User: The target is a DUF86 domain-containing protein from Burkholderiales, or possibly one domain of it.

Target sequence: MTDKTPKLLVDALGAMDSIAEFLGGVSFVEYAANKMLRSAVERQFEILGEACTRLAKLESSWIQSVTHLKLAIDLRNRIIHGYDSVDDEIVYFTAKEDLEGLRADLSALLAQRG

Starting binder, a 66-residue minibinder: MMSYEEIEEKAARDAKVFAEEGREILRENPGIDIDDLIYYWADEVAPNNGFQKAFFAQHARKLLRQ

A model of the two together, with the target as the first chain:
């Protein structure tokens, strides 16, 4: 039995790095008009949210203590369940403005294990 | 730190306040883009909180269409 937590932390951080790369310099109007870009970002949020879900199962106290861990999980659930349309506004602005704290907290947790 | 539910509730309250003033602004300035006004106000009420900003904009847009 190996500790899966470091791999899940790396997966979540990698997904957030991809989102930042994909949206660098992209306005909401450009994002909303580009279906390929929206699909790529949504996929990365699915990866991020799945990793966060599994992390929360392994370390349940992190729901309360890790900035936006629950938000990442909840957003993935919105994307997967496929309401009439994924809310591009929520995805874009969460990606642009809300991931820094989550990234910082997960980076710190990964560093503590190494 | 605000919870997910607290962020949604605050965004809805702020949108109601905005809608009361926003209707007057749009009435006096019919050339203003509604979304431009909404996002301008969103930056005031939710600086650097994209999730809150998006919920604010959705609530504000719905209220202005009524």
């Amino acid at each position: 039995m190996t500790d899966k937590t470091p791999k899940l932390l790396v997966d979540a951080l990698g997904a957030m790095d991809s989102i930042a790369e994909f949206l660098g310099g992209v306005s909401f109007v450009e994002y909303a008009a580009n279906k390929m870009l929206r699909s790529a970002v949504e996929r990365q949020f699915e990866i991020l949210g799945e990793a966060c879900t599994r992390l929360a199962k392994l370390e349940s106290s992190w729901i309360q203590s890790v900035t936006h861990l629950k938000l990442a999980i909840d957003l993935r659930n919105r994307i997967i369940h496929g309401y009439d349309s994924v809310d591009d506004e929520i995805v874009y602005f969460t990606a642009k403005e809300d991931l820094e704290g989550l990234r910082a907290d997960l980076s710190a947790l990964l560093a503590q294990r190494g | 730190m605000m919870s997910y539910e607290e962020i949604e509730e605050k965004a809805a309250r702020d949108a109601k306040v905005f809608a009361e003033e926003g209707r007057e602004i749009l009435r006096e300035n019919p050339g203003i883009d509604i979304d431009d006004l909404i996002y301008y106000w969103a930056d005031e009420v939710a600086p650097n909180n994209g999730f809150q900003k998006a919920f604010f904009a959705q609530h504000a847009r719905k209220l202005l269409r009524q």

What is the site like?

Reply: It is mostly helical. The target offers hydrophobic side chains, including Leu71, Leu75, Ile90 and Phe93, among charged ones such as Asp74, Arg78, Asp87, Glu89, Glu97 and Asp98. All structures and outcomes here come from computational prediction, not measurement. The starting binder has no reliably predicted position on the target.

User: Each mutant is compared with its parent, the best design so far. What happens with asparagine in place of Gly50, threonine in place of Lys53 and phenylalanine in place of Gln58, in the binder's third helix?

Reply: The mutant ranks lower. Neither it nor the parent docks convincingly, so contacts cannot explain the difference.

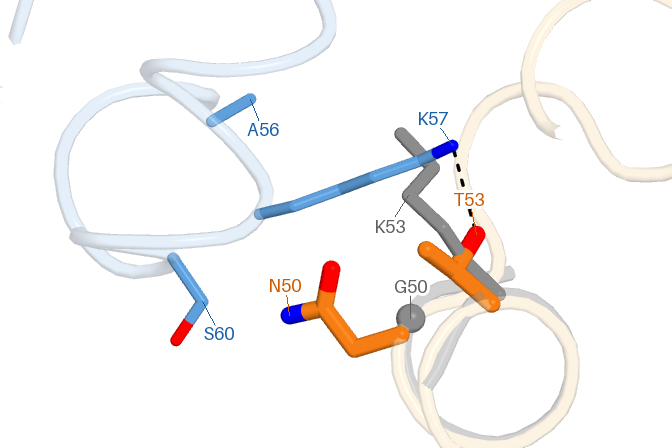
Asparagine in place of Gly50 and threonine in place of Lys53 near target Ala56, Lys57 and Ser60, with the old binder laid onto the new pose (old side chains gray, new orange, target residues blue). The close-ups each come from a single predicted structure, whose polar contacts are dashed; the discussion ignores those that don't recur across predictions.

User: And arginine in place of Glu8, in the first helix?

Reply: That charge reversal is predicted to impair binding. The placement stays uncertain, leaving no interface to interpret.

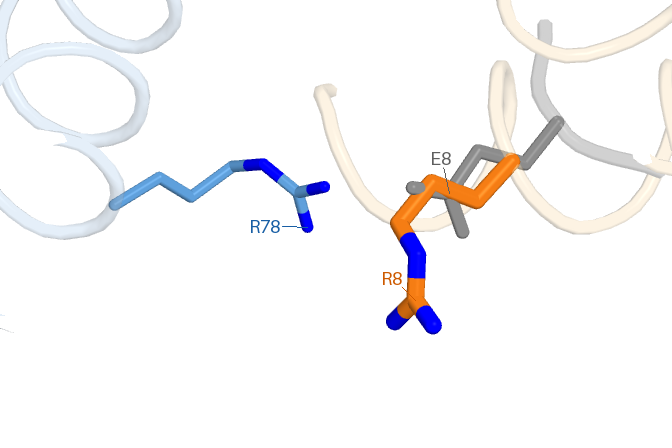
Arginine in place of Glu8, with target Arg78.

User: What about arginine in place of Tyr4, leucine in place of Phe51 and phenylalanine in place of Ala57?

Reply: These changes to the first and third helices rank lower, again without a dependable pose. No single mutation can be blamed, and the starting design remains the parent.

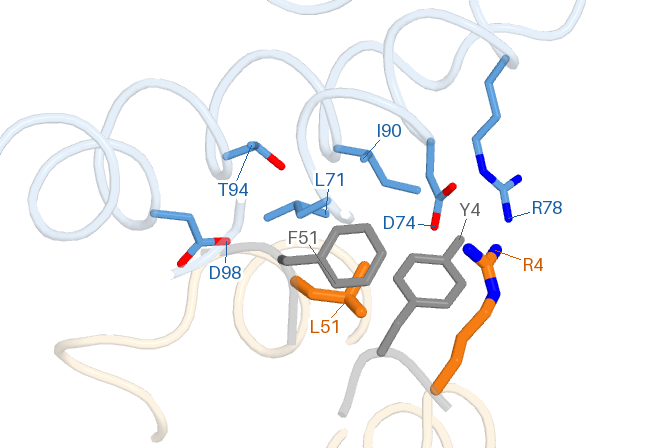
Leucine in place of Phe51 and arginine in place of Tyr4, with target Leu71, Asp74, Arg78, Ile90, Thr94 and Asp98.

User: How about phenylalanine in place of Tyr4, tyrosine in place of Phe18, glutamine in place of Asn49 and tyrosine in place of Phe55?

Reply: The combination is predicted to improve binding, and a defined interface appears. The binder's Phe4 rests against target Leu71, Asp74 and Arg78, while its Tyr55 meets target Ile90 and hydrogen-bonds to Arg78. Gln49, in a binder loop, grazes target Glu97 and Asp98, and Tyr18, in the first helix, makes no lasting contact. The rings at 4 and 55 plausibly help by covering hydrophobic surface, but their effects are not isolated. All four mutations carry forward.

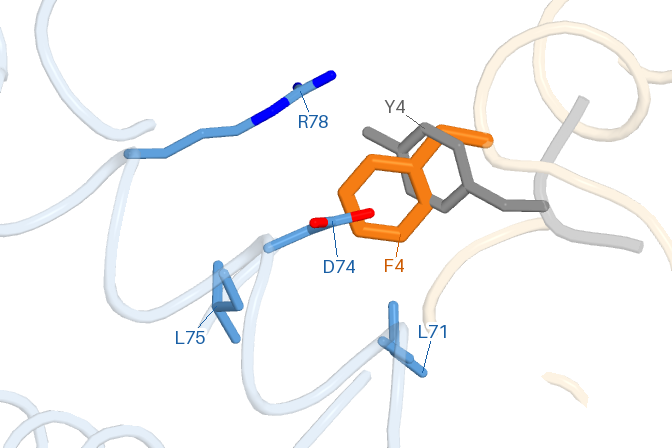
Phenylalanine in place of Tyr4, with target Leu71, Asp74, Leu75 and Arg78.

User: What does glycine in place of Asn48, in the binder's loop, do?

Reply: The ranking is essentially unchanged. Either residue only brushes target Glu97 and Asp98, suggesting that this side chain contributes little. The parent stays.

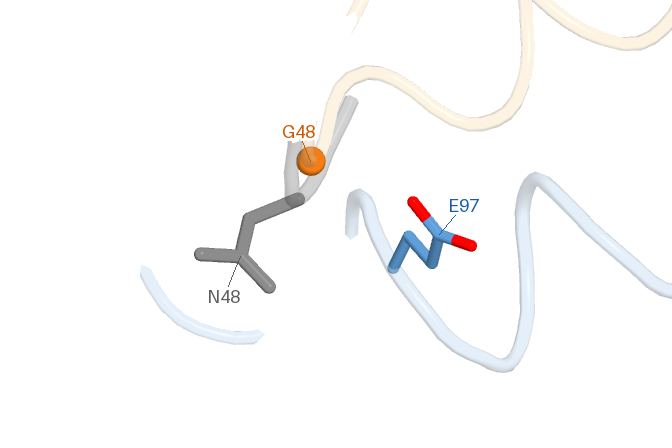
Glycine in place of Asn48, with target Glu97.

User: Suppose we put tryptophan in place of Phe4, isoleucine in place of Phe51, tryptophan in place of Lys53 and asparagine in place of Ala54.

Reply: That mutant ranks far lower and no longer docks reliably. Besides Phe4, it changes three interface residues of the third helix. In the parent, Phe51 packs against target Leu71 and Ile90, with a backbone hydrogen bond to Asp98. Lys53 lies on target Phe93 and forms a salt bridge with Glu97, and Ala54 nestles against target Glu89, Ile90 and Phe93. Added bulk or the lost charge could each be responsible.

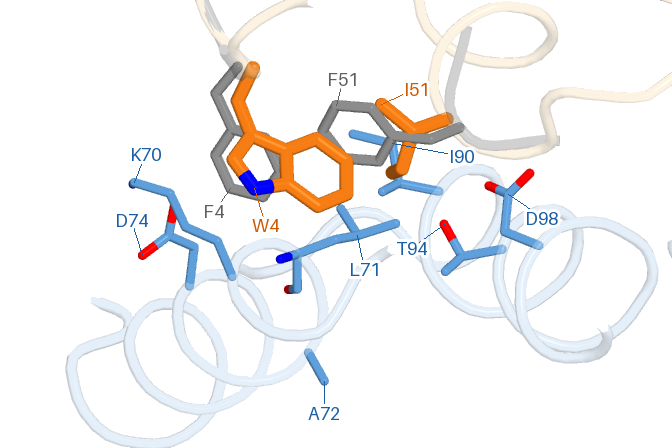
Tryptophan in place of Phe4 and isoleucine in place of Phe51, laid onto the parent's pose, with target Lys70, Leu71, Ala72, Asp74, Ile90, Thr94 and Asp98.

User: And leucine in place of Ala54, with valine in place of Gln58?

Reply: The pair is predicted to impair binding severely, and the pose becomes uncertain. Leucine may be too large for the space Ala54 occupies. Valine's side chain cannot reproduce Gln58's hydrogen bond to target Asp87, though it might retain some of the packing on Ile90. Either mutation could account for the drop.

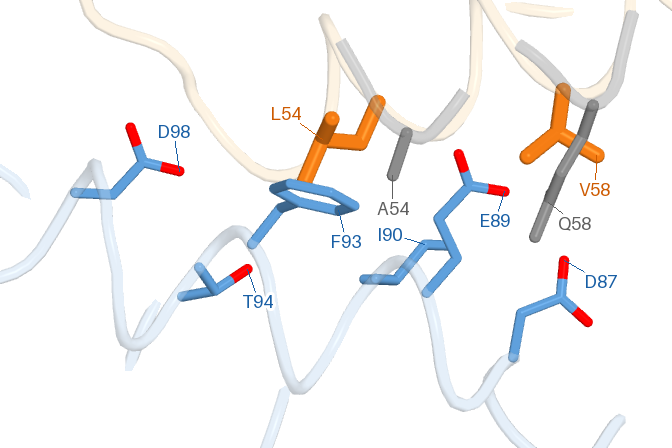
Leucine in place of Ala54 and valine in place of Gln58, with target Asp87, Glu89, Ile90, Phe93, Thr94 and Asp98.

User: What about leucine in place of Phe51 on its own?

Reply: It ranks far higher and becomes the parent. Leu51 keeps the packing on target Ile90 and the backbone bond to Asp98, but gives up the contact with Leu71. Elsewhere, the binder's Phe4 now reaches target Leu75 and its Asn48 gains a backbone hydrogen bond to target Glu97, while its Tyr55 loses the bond to Arg78.

Perhaps the smaller side chain lets the helices seat better. The same leucine appears in the earlier, lower-ranking mutant with Arg4 and Phe57, so its benefit seems to depend on the surrounding sequence.

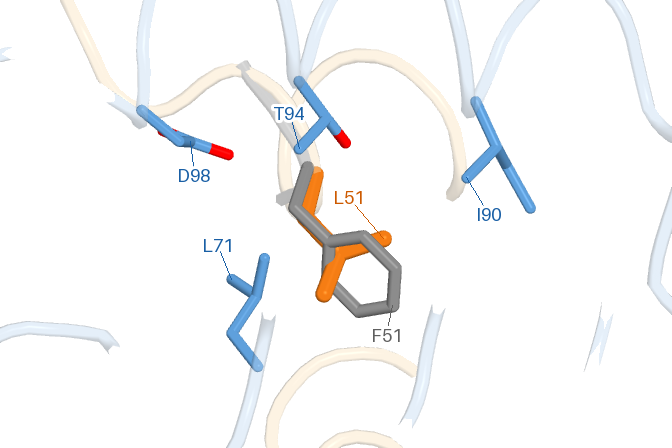
Leucine in place of Phe51, with target Leu71, Ile90, Thr94 and Asp98.

User: How do serine in place of Ala60 and proline in place of Lys62 fare, late in the third helix?

Reply: Together they are predicted to improve binding, so both are kept. The contacts do not explain it. Neither position touches the target consistently, before or after, and the binder even loses Tyr39's packing on target Glu89 and Asn48's bond to target Glu97. Proline usually bends or ends a helix, so an indirect change of shape is possible.

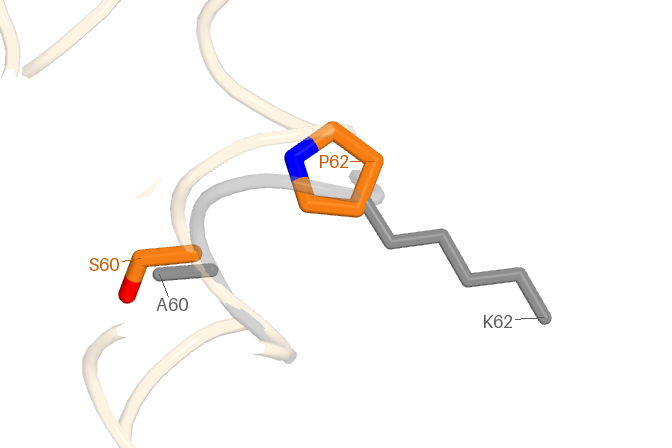
Serine in place of Ala60 and proline in place of Lys62, with no target residue close enough to draw.

User: What of leucine in place of Phe4, phenylalanine in place of Lys53 and asparagine in place of Arg61?

Reply: The mutant ranks much lower, with no trustworthy pose. The parent's Phe4 spans target Leu71, Asp74, Leu75 and Arg78, a patch leucine may cover less well. Its Lys53 packs on target Phe93 and Glu97 and pairs with the latter's charge, while its Arg61, in the third helix, forms a salt bridge with target Glu89. Removing two positive charges facing an acidic surface is a plausible cause, but the three effects cannot be separated.

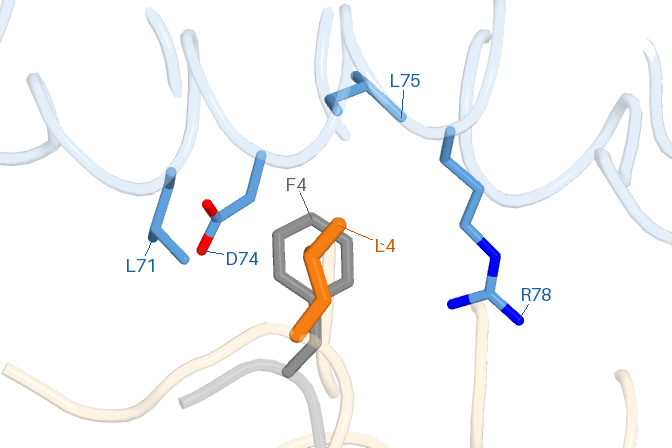
Leucine in place of Phe4, with target Leu71, Asp74, Leu75 and Arg78.

User: Does glycine in place of Asn48 behave differently in the current parent?

Reply: It again ranks about level and is not adopted. Where Asn48 only skims the target, Gly48 makes a backbone hydrogen bond to Glu97, but the binder's Lys53 loses its packing on target Phe93. The two changes may offset each other.

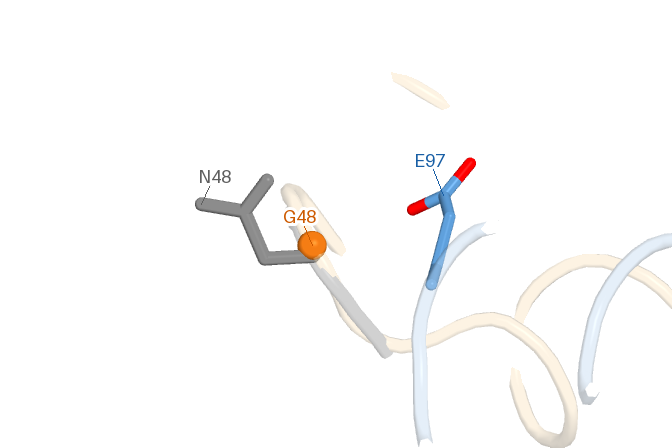
Glycine in place of Asn48 in the current parent, with target Glu97.

User: And lysine in place of Ala54?

Reply: This single mutation is predicted to impair binding sharply, and the binder loses its defined placement. Ala54's methyl group sits against target Glu89, Ile90 and Phe93. Lysine might seem a good partner for Glu89, but there is probably no room for it. Crowding would also fit the mutants carrying asparagine or leucine here.

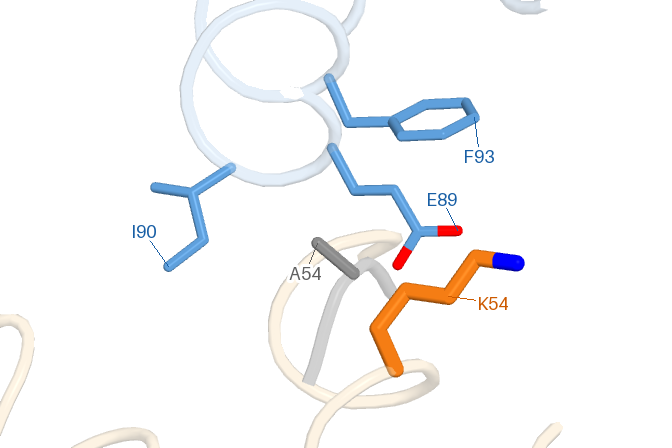
Lysine in place of Ala54, with target Glu89, Ile90 and Phe93.

User: What about leucine in place of Val45, in the second helix?

Reply: Predicted binding is about the same, so the parent stands. Neither residue holds a contact with the target. The binder's Asn48 and Gln49 gain backbone hydrogen bonds to target Glu97, evidently with little benefit.

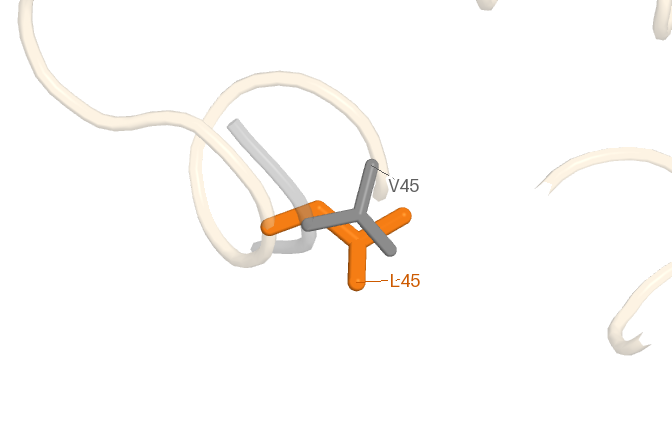
Leucine in place of Val45, with no target residue close enough to draw.

User: And phenylalanine in place of Ala46, in the adjoining loop?

Reply: The mutant ranks alongside the parent and is set aside. Ala46 has no regular target contact, and the ring only grazes target Glu97, probably burying little surface. The binder's Tyr55 regains its hydrogen bond to target Arg78, which suggests that bond is not decisive.

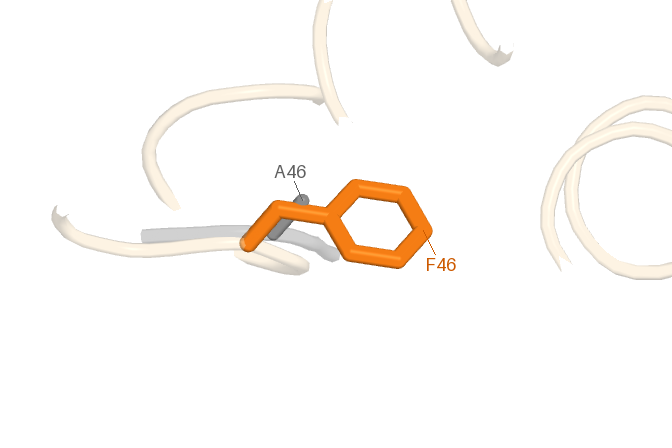
Phenylalanine in place of Ala46, with no target residue close enough to draw.

User: How does alanine in place of Val17, in the first helix, compare?

Reply: It leaves the ranking much as it is. Both residues stay off the interface, which may be why the smaller one is tolerated. The parent keeps its valine.

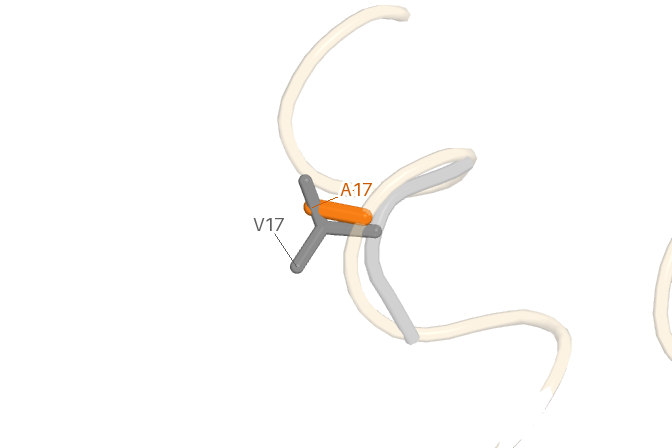
Alanine in place of Val17, with no target residue close enough to draw.

User: What happens with serine in place of Tyr40 and methionine in place of Trp41, in the second helix, plus glycine in place of Asn48?

Reply: This mutant ranks higher, and all three mutations are kept. Positions 40 and 41 make no sustained target contact in either design, and Gly48, like Asn48, only brushes target Glu97 and Asp98. The binder's Tyr39 recovers its packing on target Glu89, while its Lys53 comes off target Phe93. Since glycine alone is neutral, replacing the two aromatics may matter, perhaps by repositioning Tyr39, but neither replacement is tested separately.

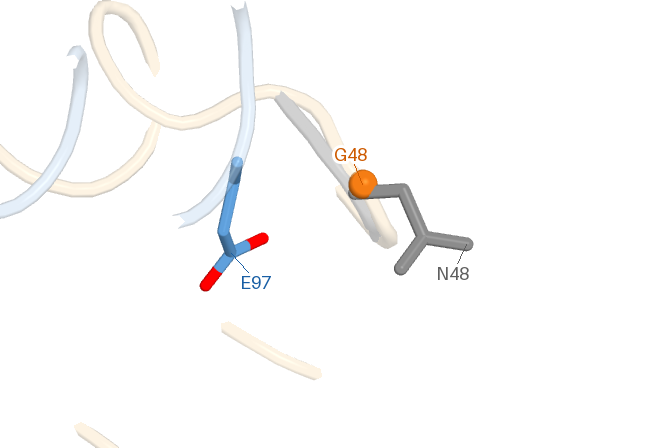
Glycine in place of Asn48 in the triple mutant, with target Glu97.

User: Which design is best overall?

Reply: That triple mutant. It ranks far higher than the start and has a confidently predicted interface.

Its sequence: MMSFEEIEEKAARDAKVYAEEGREILRENPGIDIDDLIYSMADEVAPGQGLQKAYFAQHSRPLLRQ

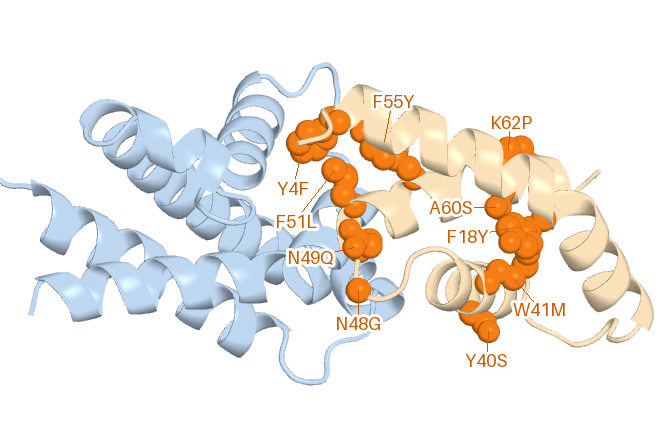
The whole final complex, with the target pale blue, the binder pale orange and side chains that differ from the start as orange spheres.

User: So what does this target want from a binder?

Reply: The predictions favor a hydrophobic center with polar partners around it. The binder's third helix carries most of the interface. It has leucine at 51 in preference to phenylalanine, and tyrosine at 55, both on target Ile90, with a small alanine at 54 against Glu89, Ile90 and Phe93. Its backbone at Gly50 and Leu51 hydrogen-bonds to target Asp98.

The target's acidic residues are met by the binder's Lys53 at Glu97, Arg61 at Glu89, Gln58 at Asp87 and Glu89, and Tyr39, which bonds to Glu89 and lies on Phe93. At the binder's N-terminus, Phe4 covers target Leu71, Asp74, Leu75 and Arg78, Glu5 pairs with target Arg78, and Met1 rests on target Ile63, Gln64 and Lys70. The binder's Asp43 sits near the like-charged target Glu97, a possible weakness that goes untested.

The clearest thing to avoid is a larger side chain at 54. The predictions also lean against replacing Phe4, Lys53, Gln58 or Arg61, though that evidence comes only from combined mutations.